# A nanobody at the acidic face of a DksA-type protein

Let's begin with an arginine. It is the only one at this site on our target, a DksA C4-type domain-containing protein, and it sits among glutamates, aromatic rings and leucines.

Here is the target: MGKDRLFQRLNIAERDQGFEYYVDELLEEECLEGGAVIGIAKQIVSKGVPSLSELQLRTFINHGIWEHYYLEECGRCGEEIPWSEMRFALEHGNCSYCQHKIDKDE

Here is our starting nanobody: EVQLVESGGGLVQPGGSLRLSCVGSGRDVNKLIMGWYRQAPGQEPEFLARIIGKKGTTYADSVKGRFTISRDLAKSTVYLQMDYLKPEDTAVYYCNAFLVKTGENAWGQGTQVTVSS

Predicted structure:
Amino acid sequence: MGKDRLFQRLNIAERDQGFEYYVDELLEEECLEGGAVIGIAKQIVSKGVPSLSELQLRTFINHGIWEHYYLEECGRCGEEIPWSEMRFALEHGNCSYCQHKIDKDE
Amino acid sequence: EVQLVESGGGLVQPGGSLRLSCVGSGRDVNKLIMGWYRQAPGQEPEFLARIIGKKGTTYADSVKGRFTISRDLAKSTVYLQMDYLKPEDTAVYYCNAFLVKTGENAWGQGTQVTVSS
């Protein structure tokens, strides 16, 4: 269910520079495992998601980022997490705006 | 269920070094965002360092340059190397894992570090 929403978010005709940058961070930080996942990640960075087959994109979602490297919505406000904030959101469970409000109230 | 066990604490003189270890067990423990916190008596817990993947590190300003977080994936172990220790570093040190899909934290039971002459 949520994997299908992520597939729809990514399966577009245009390259998404935010996503490509995020995937490049995952490669640099050595978050990804497996030759297939790493190969797909490198292809995303160099050529974008439109260069992938549907099977490649589903493989990357299912075995690359879904369980540990993707948060769809901020835990406080419910807004979709932009790719530029994904690393922050993974560490806090919230977008940067909401996390700042939480920290300030305490 | 993720379980974390810290070790390596003890008594050390100012200027000394210690290496803390956090052994993790449970599903996908090597993929979790892991971190170190400390708490002195009467104080709020203080974030020290965090690691994502093998190389994605973040440090609190108070310890940058003196503490180093690292990870051995084969042993499911996260380390905190603490150098140039000061009496102010005296605290119970806790390992943490954040489970992003549930918003839950897993904590170890802590290991005491005492820096004193």

Every structure and binding outcome here comes from prediction, and nothing is measured. Numbering runs sequentially along each chain, with no antibody scheme.

That arginine is the target's Arg87. The binder's CDR2 spans it and target Glu29, while CDR1 and CDR3 approach target His68 and the helix bearing Leu90 and Glu91. We compare each round with the current lead, initially the starting design.

## CDR2 and its neighbours

Round one is p.Gly56Lys, which may leave the binder far weaker than the current lead, by prediction. This CDR2 glycine hydrogen-bonds through its backbone to target Arg87. The variant has no reliable pose, but a long, positive side chain plausibly crowds and repels the arginine.

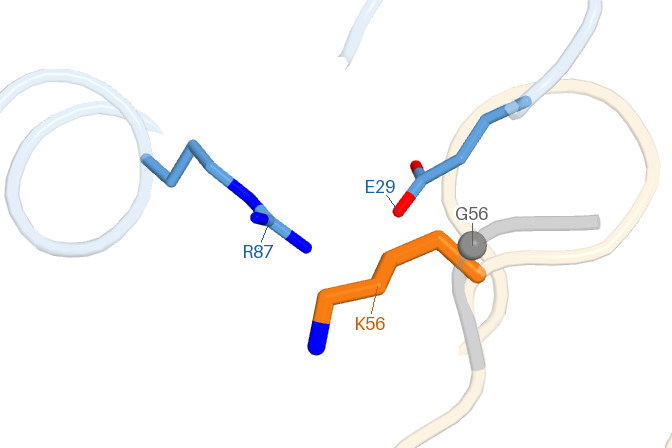
Here is p.Gly56Lys near target Glu29 and Arg87, with old side chains gray, new ones orange and target residues blue. Dashes in these pictures mark polar contacts in a single prediction; the discussion ignores those that don't recur across predictions.

With p.Asp28Gln, p.Ile52Trp, p.Lys55Asn and p.Val100Met in place, round two is predicted to underperform badly. The original residues span all three loops: Asp28 and Val100 touch target His68, Ile52 rests against target Tyr69 and Arg87, and Lys55 pairs with target Glu30. Tryptophan may be too bulky, but without a dependable pose we cannot single out any mutation.

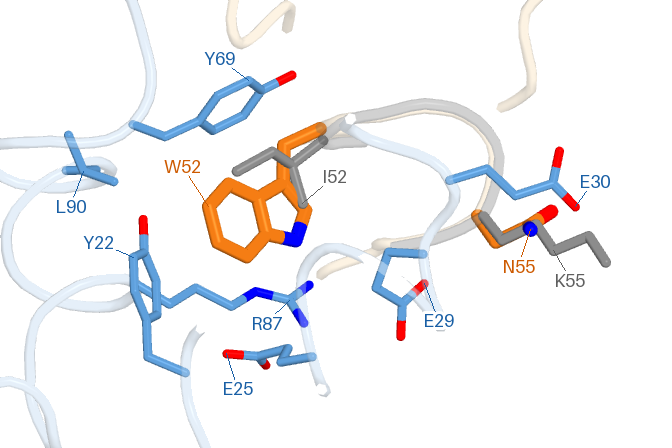
We see p.Ile52Trp and p.Lys55Asn among target Glu29, Glu30, Tyr69 and Arg87.

Round three combines p.Gly53Asn with p.Gly56Lys, and predicted engagement is greatly reduced. Binder Gly53 only grazes target Glu29, Glu30 and Cys31. The pose is again uncertain, and since Lys56 alone has that effect, we learn little about the asparagine.

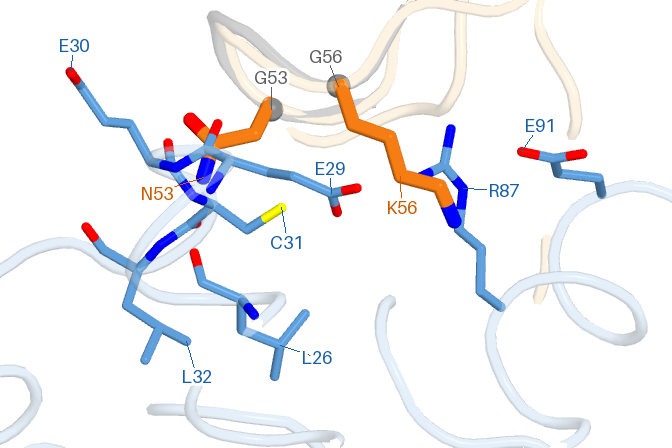
Laid onto the earlier design's pose, p.Gly53Asn and p.Gly56Lys appear beside target Glu29, Glu30 and Arg87.

## CDR1 and the target's histidine

In round four, p.Lys31Asn is modelled as an affinity-reducing change. The lysine lies against target His68 and makes a backbone-mediated hydrogen bond with target Tyr69. Asparagine keeps the histidine contact but loses that bond, and binder Val100 loses His68 too. The longer side chain may help seat both loops.

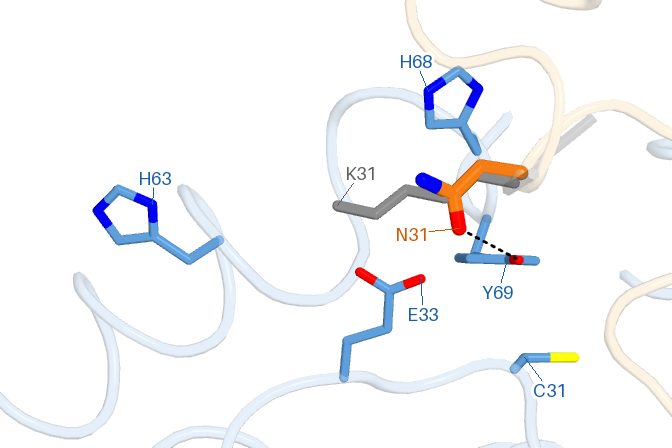
This view shows p.Lys31Asn near target Glu33, His68 and Tyr69.

## Along the target's helix

Round five, p.Arg50Tyr with p.Thr58Gly, renders the binder far less potent in the prediction. In CDR2, Arg50 forms a salt bridge with target Glu91, and Thr58 hydrogen-bonds to target Arg87. Neither replacement can reproduce its predecessor's interaction, which may be why no convincing pose emerges.

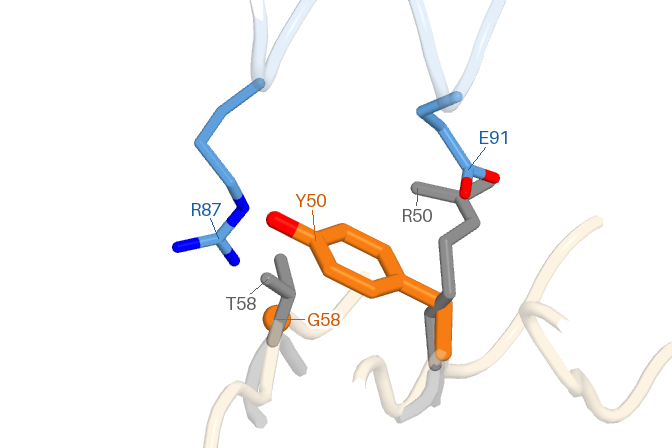
Here p.Arg50Tyr and p.Thr58Gly face target Arg87 and Glu91.

Round six tries p.Ile52Lys with p.Thr58Ala, and the computed verdict is strongly detrimental. Lys52 still touches target Cys31 and Tyr69 and gains a salt bridge to target Glu29, but it brings positive charge close to Arg87. Binder residues 56 and 58 both lose their hydrogen bonds to that arginine. The new bridge apparently cannot compensate.

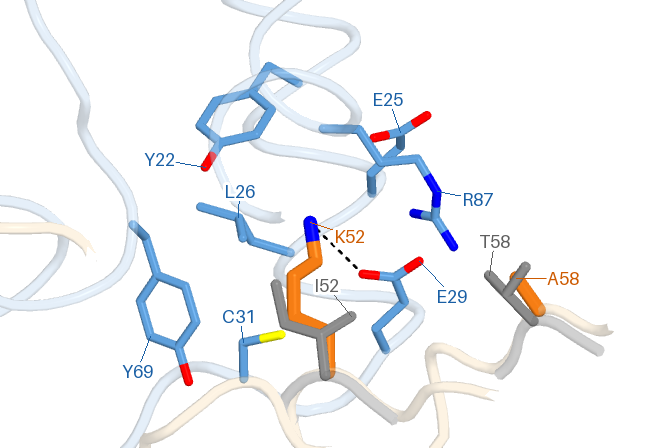
We see p.Ile52Lys and p.Thr58Ala around target Glu29, Tyr69 and Arg87.

In round seven, p.Arg50Phe and p.Val100Leu may make the binder much less potent, the prediction says. Leu100 keeps valine's contacts with target His68, Leu71 and Leu90. Phe50 still touches target Glu91 but cannot pair with its charge, and binder Phe98 loses Leu90 and Glu91. The missing bridge is the natural suspect, though it is not tested alone.

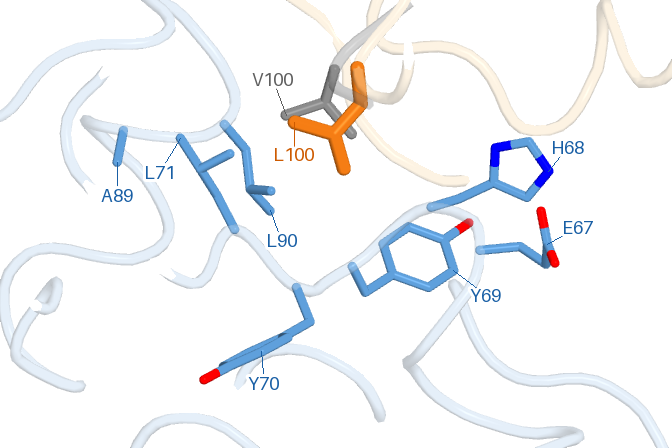
This is p.Val100Leu among target His68, Leu71 and Leu90.

With p.Ile33Met and p.Ile52Leu, round eight is predicted to outbind the current lead. The partners stay the same: target Leu90 and Glu91 for CDR1's residue 33, and target Cys31, Tyr69 and Arg87 for CDR2's residue 52. The contacts therefore don't explain the gain, although shedding beta-branching might let these nonpolar side chains settle better. We carry both forward.

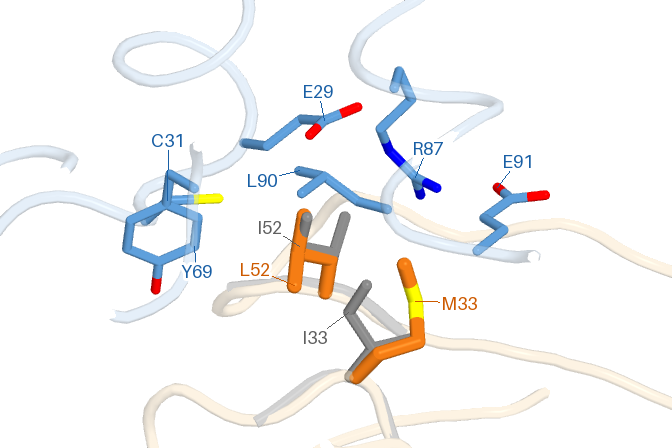
Here p.Ile33Met and p.Ile52Leu sit by target Tyr69, Arg87, Leu90 and Glu91.

## Across the three loops

Round nine brings p.Lys55Asn, p.Thr58Ser, p.Leu99Asn and p.Glu104Phe, and predicted engagement improves. In CDR3, Leu99 has no stable partner, whereas Asn99 hydrogen-bonds to target His68 and the backbone of target Glu67. Ser58 keeps a hydrogen bond that threonine by now makes to target Glu91. Asn55 gives up lysine's salt bridge to target Glu30, and neither residue at 104 makes lasting contact.

Elsewhere, binder Lys31 gains packing against target Glu33 and Tyr69, while Phe98 loses target Leu90 and His92. Asn99 is an attractive explanation, but the credit belongs to the group, and all four join the current lead.

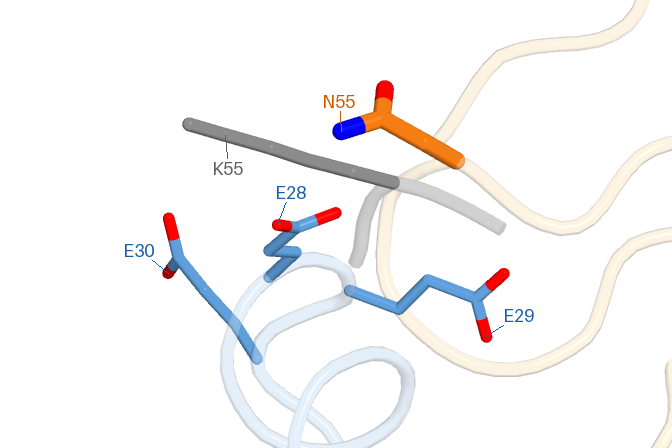
We see p.Lys55Asn beside target Glu28, Glu29 and Glu30.

For round ten, p.Phe98Trp is modelled as affinity-reducing. The CDR3 phenylalanine rests on target Glu91, whereas tryptophan only brushes it and Leu90. Binder Met33 also loses a contact it has acquired with target Arg87. The larger ring probably fits poorly against this helix.

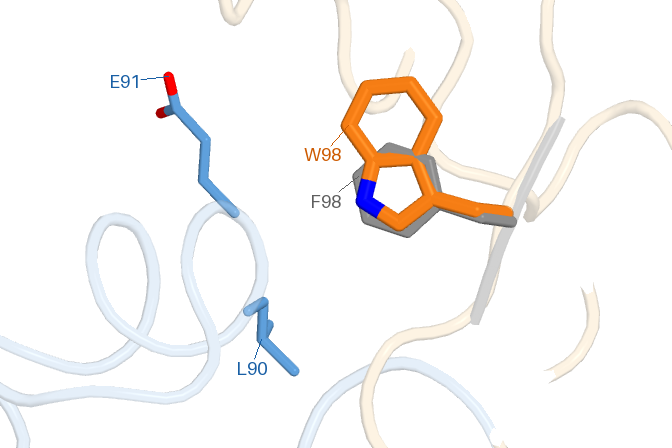
This view places p.Phe98Trp against target Leu90 and Glu91.

Round eleven, p.Asn30Arg with p.Thr57Ser, leaves predicted potency about the same. Where Asn30 hardly reaches target Glu33, arginine forms a salt bridge, as does binder Lys31. Ser57 loses threonine's faint touch on target Arg87, while binder residues 55 and 56 gain backbone-mediated bonds to target Glu29. Perhaps salt bridges at this edge gain little over contact with water. We keep neither mutation.

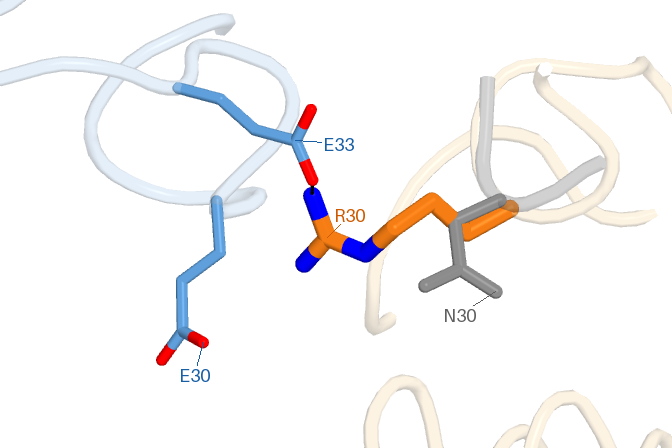
Here p.Asn30Arg appears with target Glu30 and Glu33.

Round twelve pairs p.Arg50Leu with p.Phe98Glu, and the computed verdict is severely detrimental. Leu50 touches target Glu91 without arginine's salt bridge, and Glu98 scarcely reaches the residue that phenylalanine rests on. Removing a positive charge and adding a negative one plausibly suits a glutamate poorly, though we cannot separate the two effects.

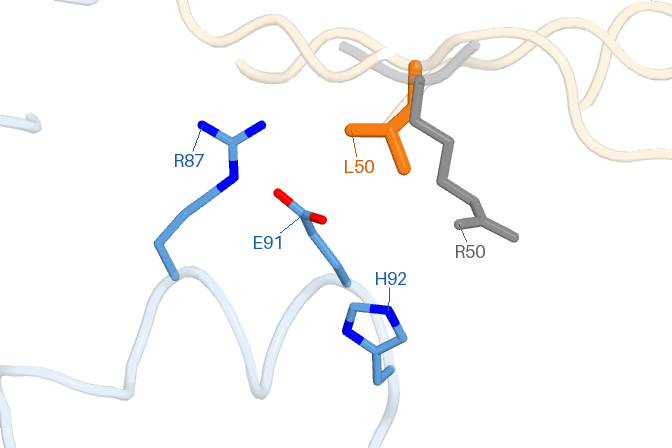
We see p.Arg50Leu near target Arg87, Glu91 and His92.

## The loops at Glu67 and Glu29

In round thirteen, p.Asn99Thr may weaken predicted binding. Asparagine's hydrogen bonds to target His68 and the Glu67 backbone give way to glancing contact, and binder Lys101 loses target Leu71. Threonine is polar too, but its hydroxyl probably lacks the amide's reach and geometry.

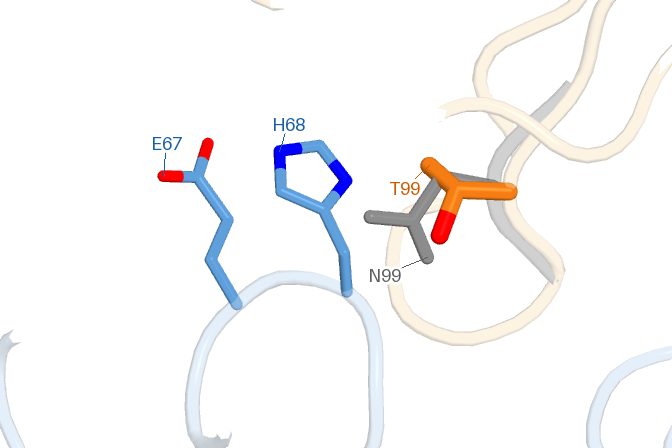
This is p.Asn99Thr beside target Glu67 and His68.

With p.Gly56Ser in place, round fourteen is expected to outbind the current lead. Serine preserves glycine's backbone bond to target Arg87 and adds a side-chain hydrogen bond to it. It also nestles against both Arg87 and target Glu29, and binder residues 55 and 56 gain backbone-mediated bonds to that glutamate. A small, neutral hydroxyl seems to suit a gap where lysine does not, and we carry it forward.

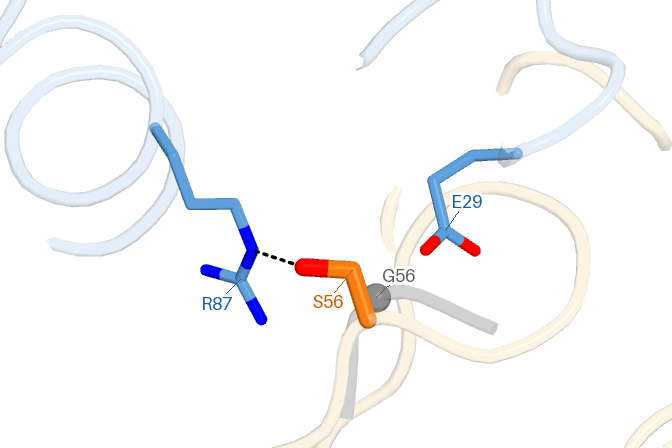
Here p.Gly56Ser lies by target Glu29 and Arg87.

Round fifteen makes p.Ser56Ala, and predicted engagement falls. Alanine keeps the packing against both target residues and the backbone bond with Glu29, but all its hydrogen bonding to Arg87 disappears. Binder Met33 loses that arginine too. This suggests that serine's hydroxyl matters beyond simply filling space.

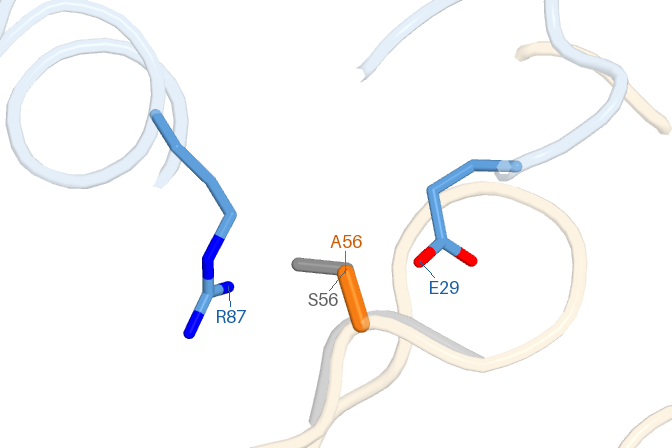
We see p.Ser56Ala with target Glu29 and Arg87.

In round sixteen, p.Asn99His is modelled as sharply affinity-reducing. Histidine keeps the bond to target Glu67's backbone but trades the His68 bond for another to Glu67. Binder Phe98 and Val100 lose target Glu91 and Gly93, respectively. Like threonine, it misses His68, and its ring may also displace CDR3.

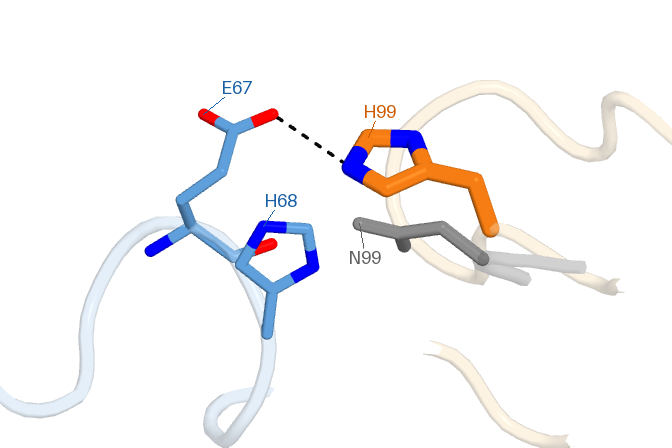
This view shows p.Asn99His at target Glu67 and His68.

## The whole interface

Our best design is the one from round fourteen, carrying p.Ile33Met, p.Ile52Leu, p.Lys55Asn, p.Gly56Ser, p.Thr58Ser, p.Leu99Asn and p.Glu104Phe. Its modelled interface is confident, and it is predicted to bind far better than the start.

Here is its sequence: EVQLVESGGGLVQPGGSLRLSCVGSGRDVNKLMMGWYRQAPGQEPEFLARILGKNSTSYADSVKGRFTISRDLAKSTVYLQMDYLKPEDTAVYYCNAFNVKTGFNAWGQGTQVTVSS

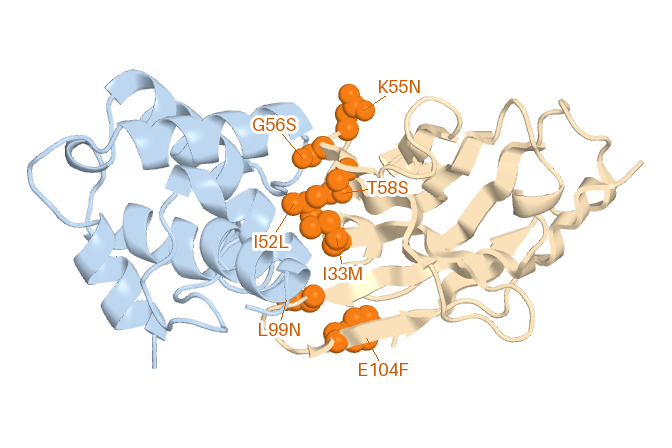
The whole complex shows the target in pale blue and the binder in pale orange, with side chains that differ from the start as orange spheres.

So what does this target want? The predictions favor well-placed, compact polar side chains: serine at binder position 56, between target Glu29 and Arg87, and asparagine at 99, bridging target Glu67 and His68. At target Glu91 they favor Phe98 and the charge of Arg50, although that arginine is only ever replaced alongside another mutation.

They also favor medium-sized nonpolar residues at 33 and 52, against the target's helix and Tyr69, and lysine over asparagine at 31. Binder Asp28, Lys54, Ser58, Val100 and Lys101 complete the modelled interface, though none is tested alone.

The predictions argue against positive charge beside target Arg87, a larger ring at binder position 98, and substitutions at 99 that give up target His68. An extra salt bridge is no guarantee of better predicted binding, even on so acidic a surface.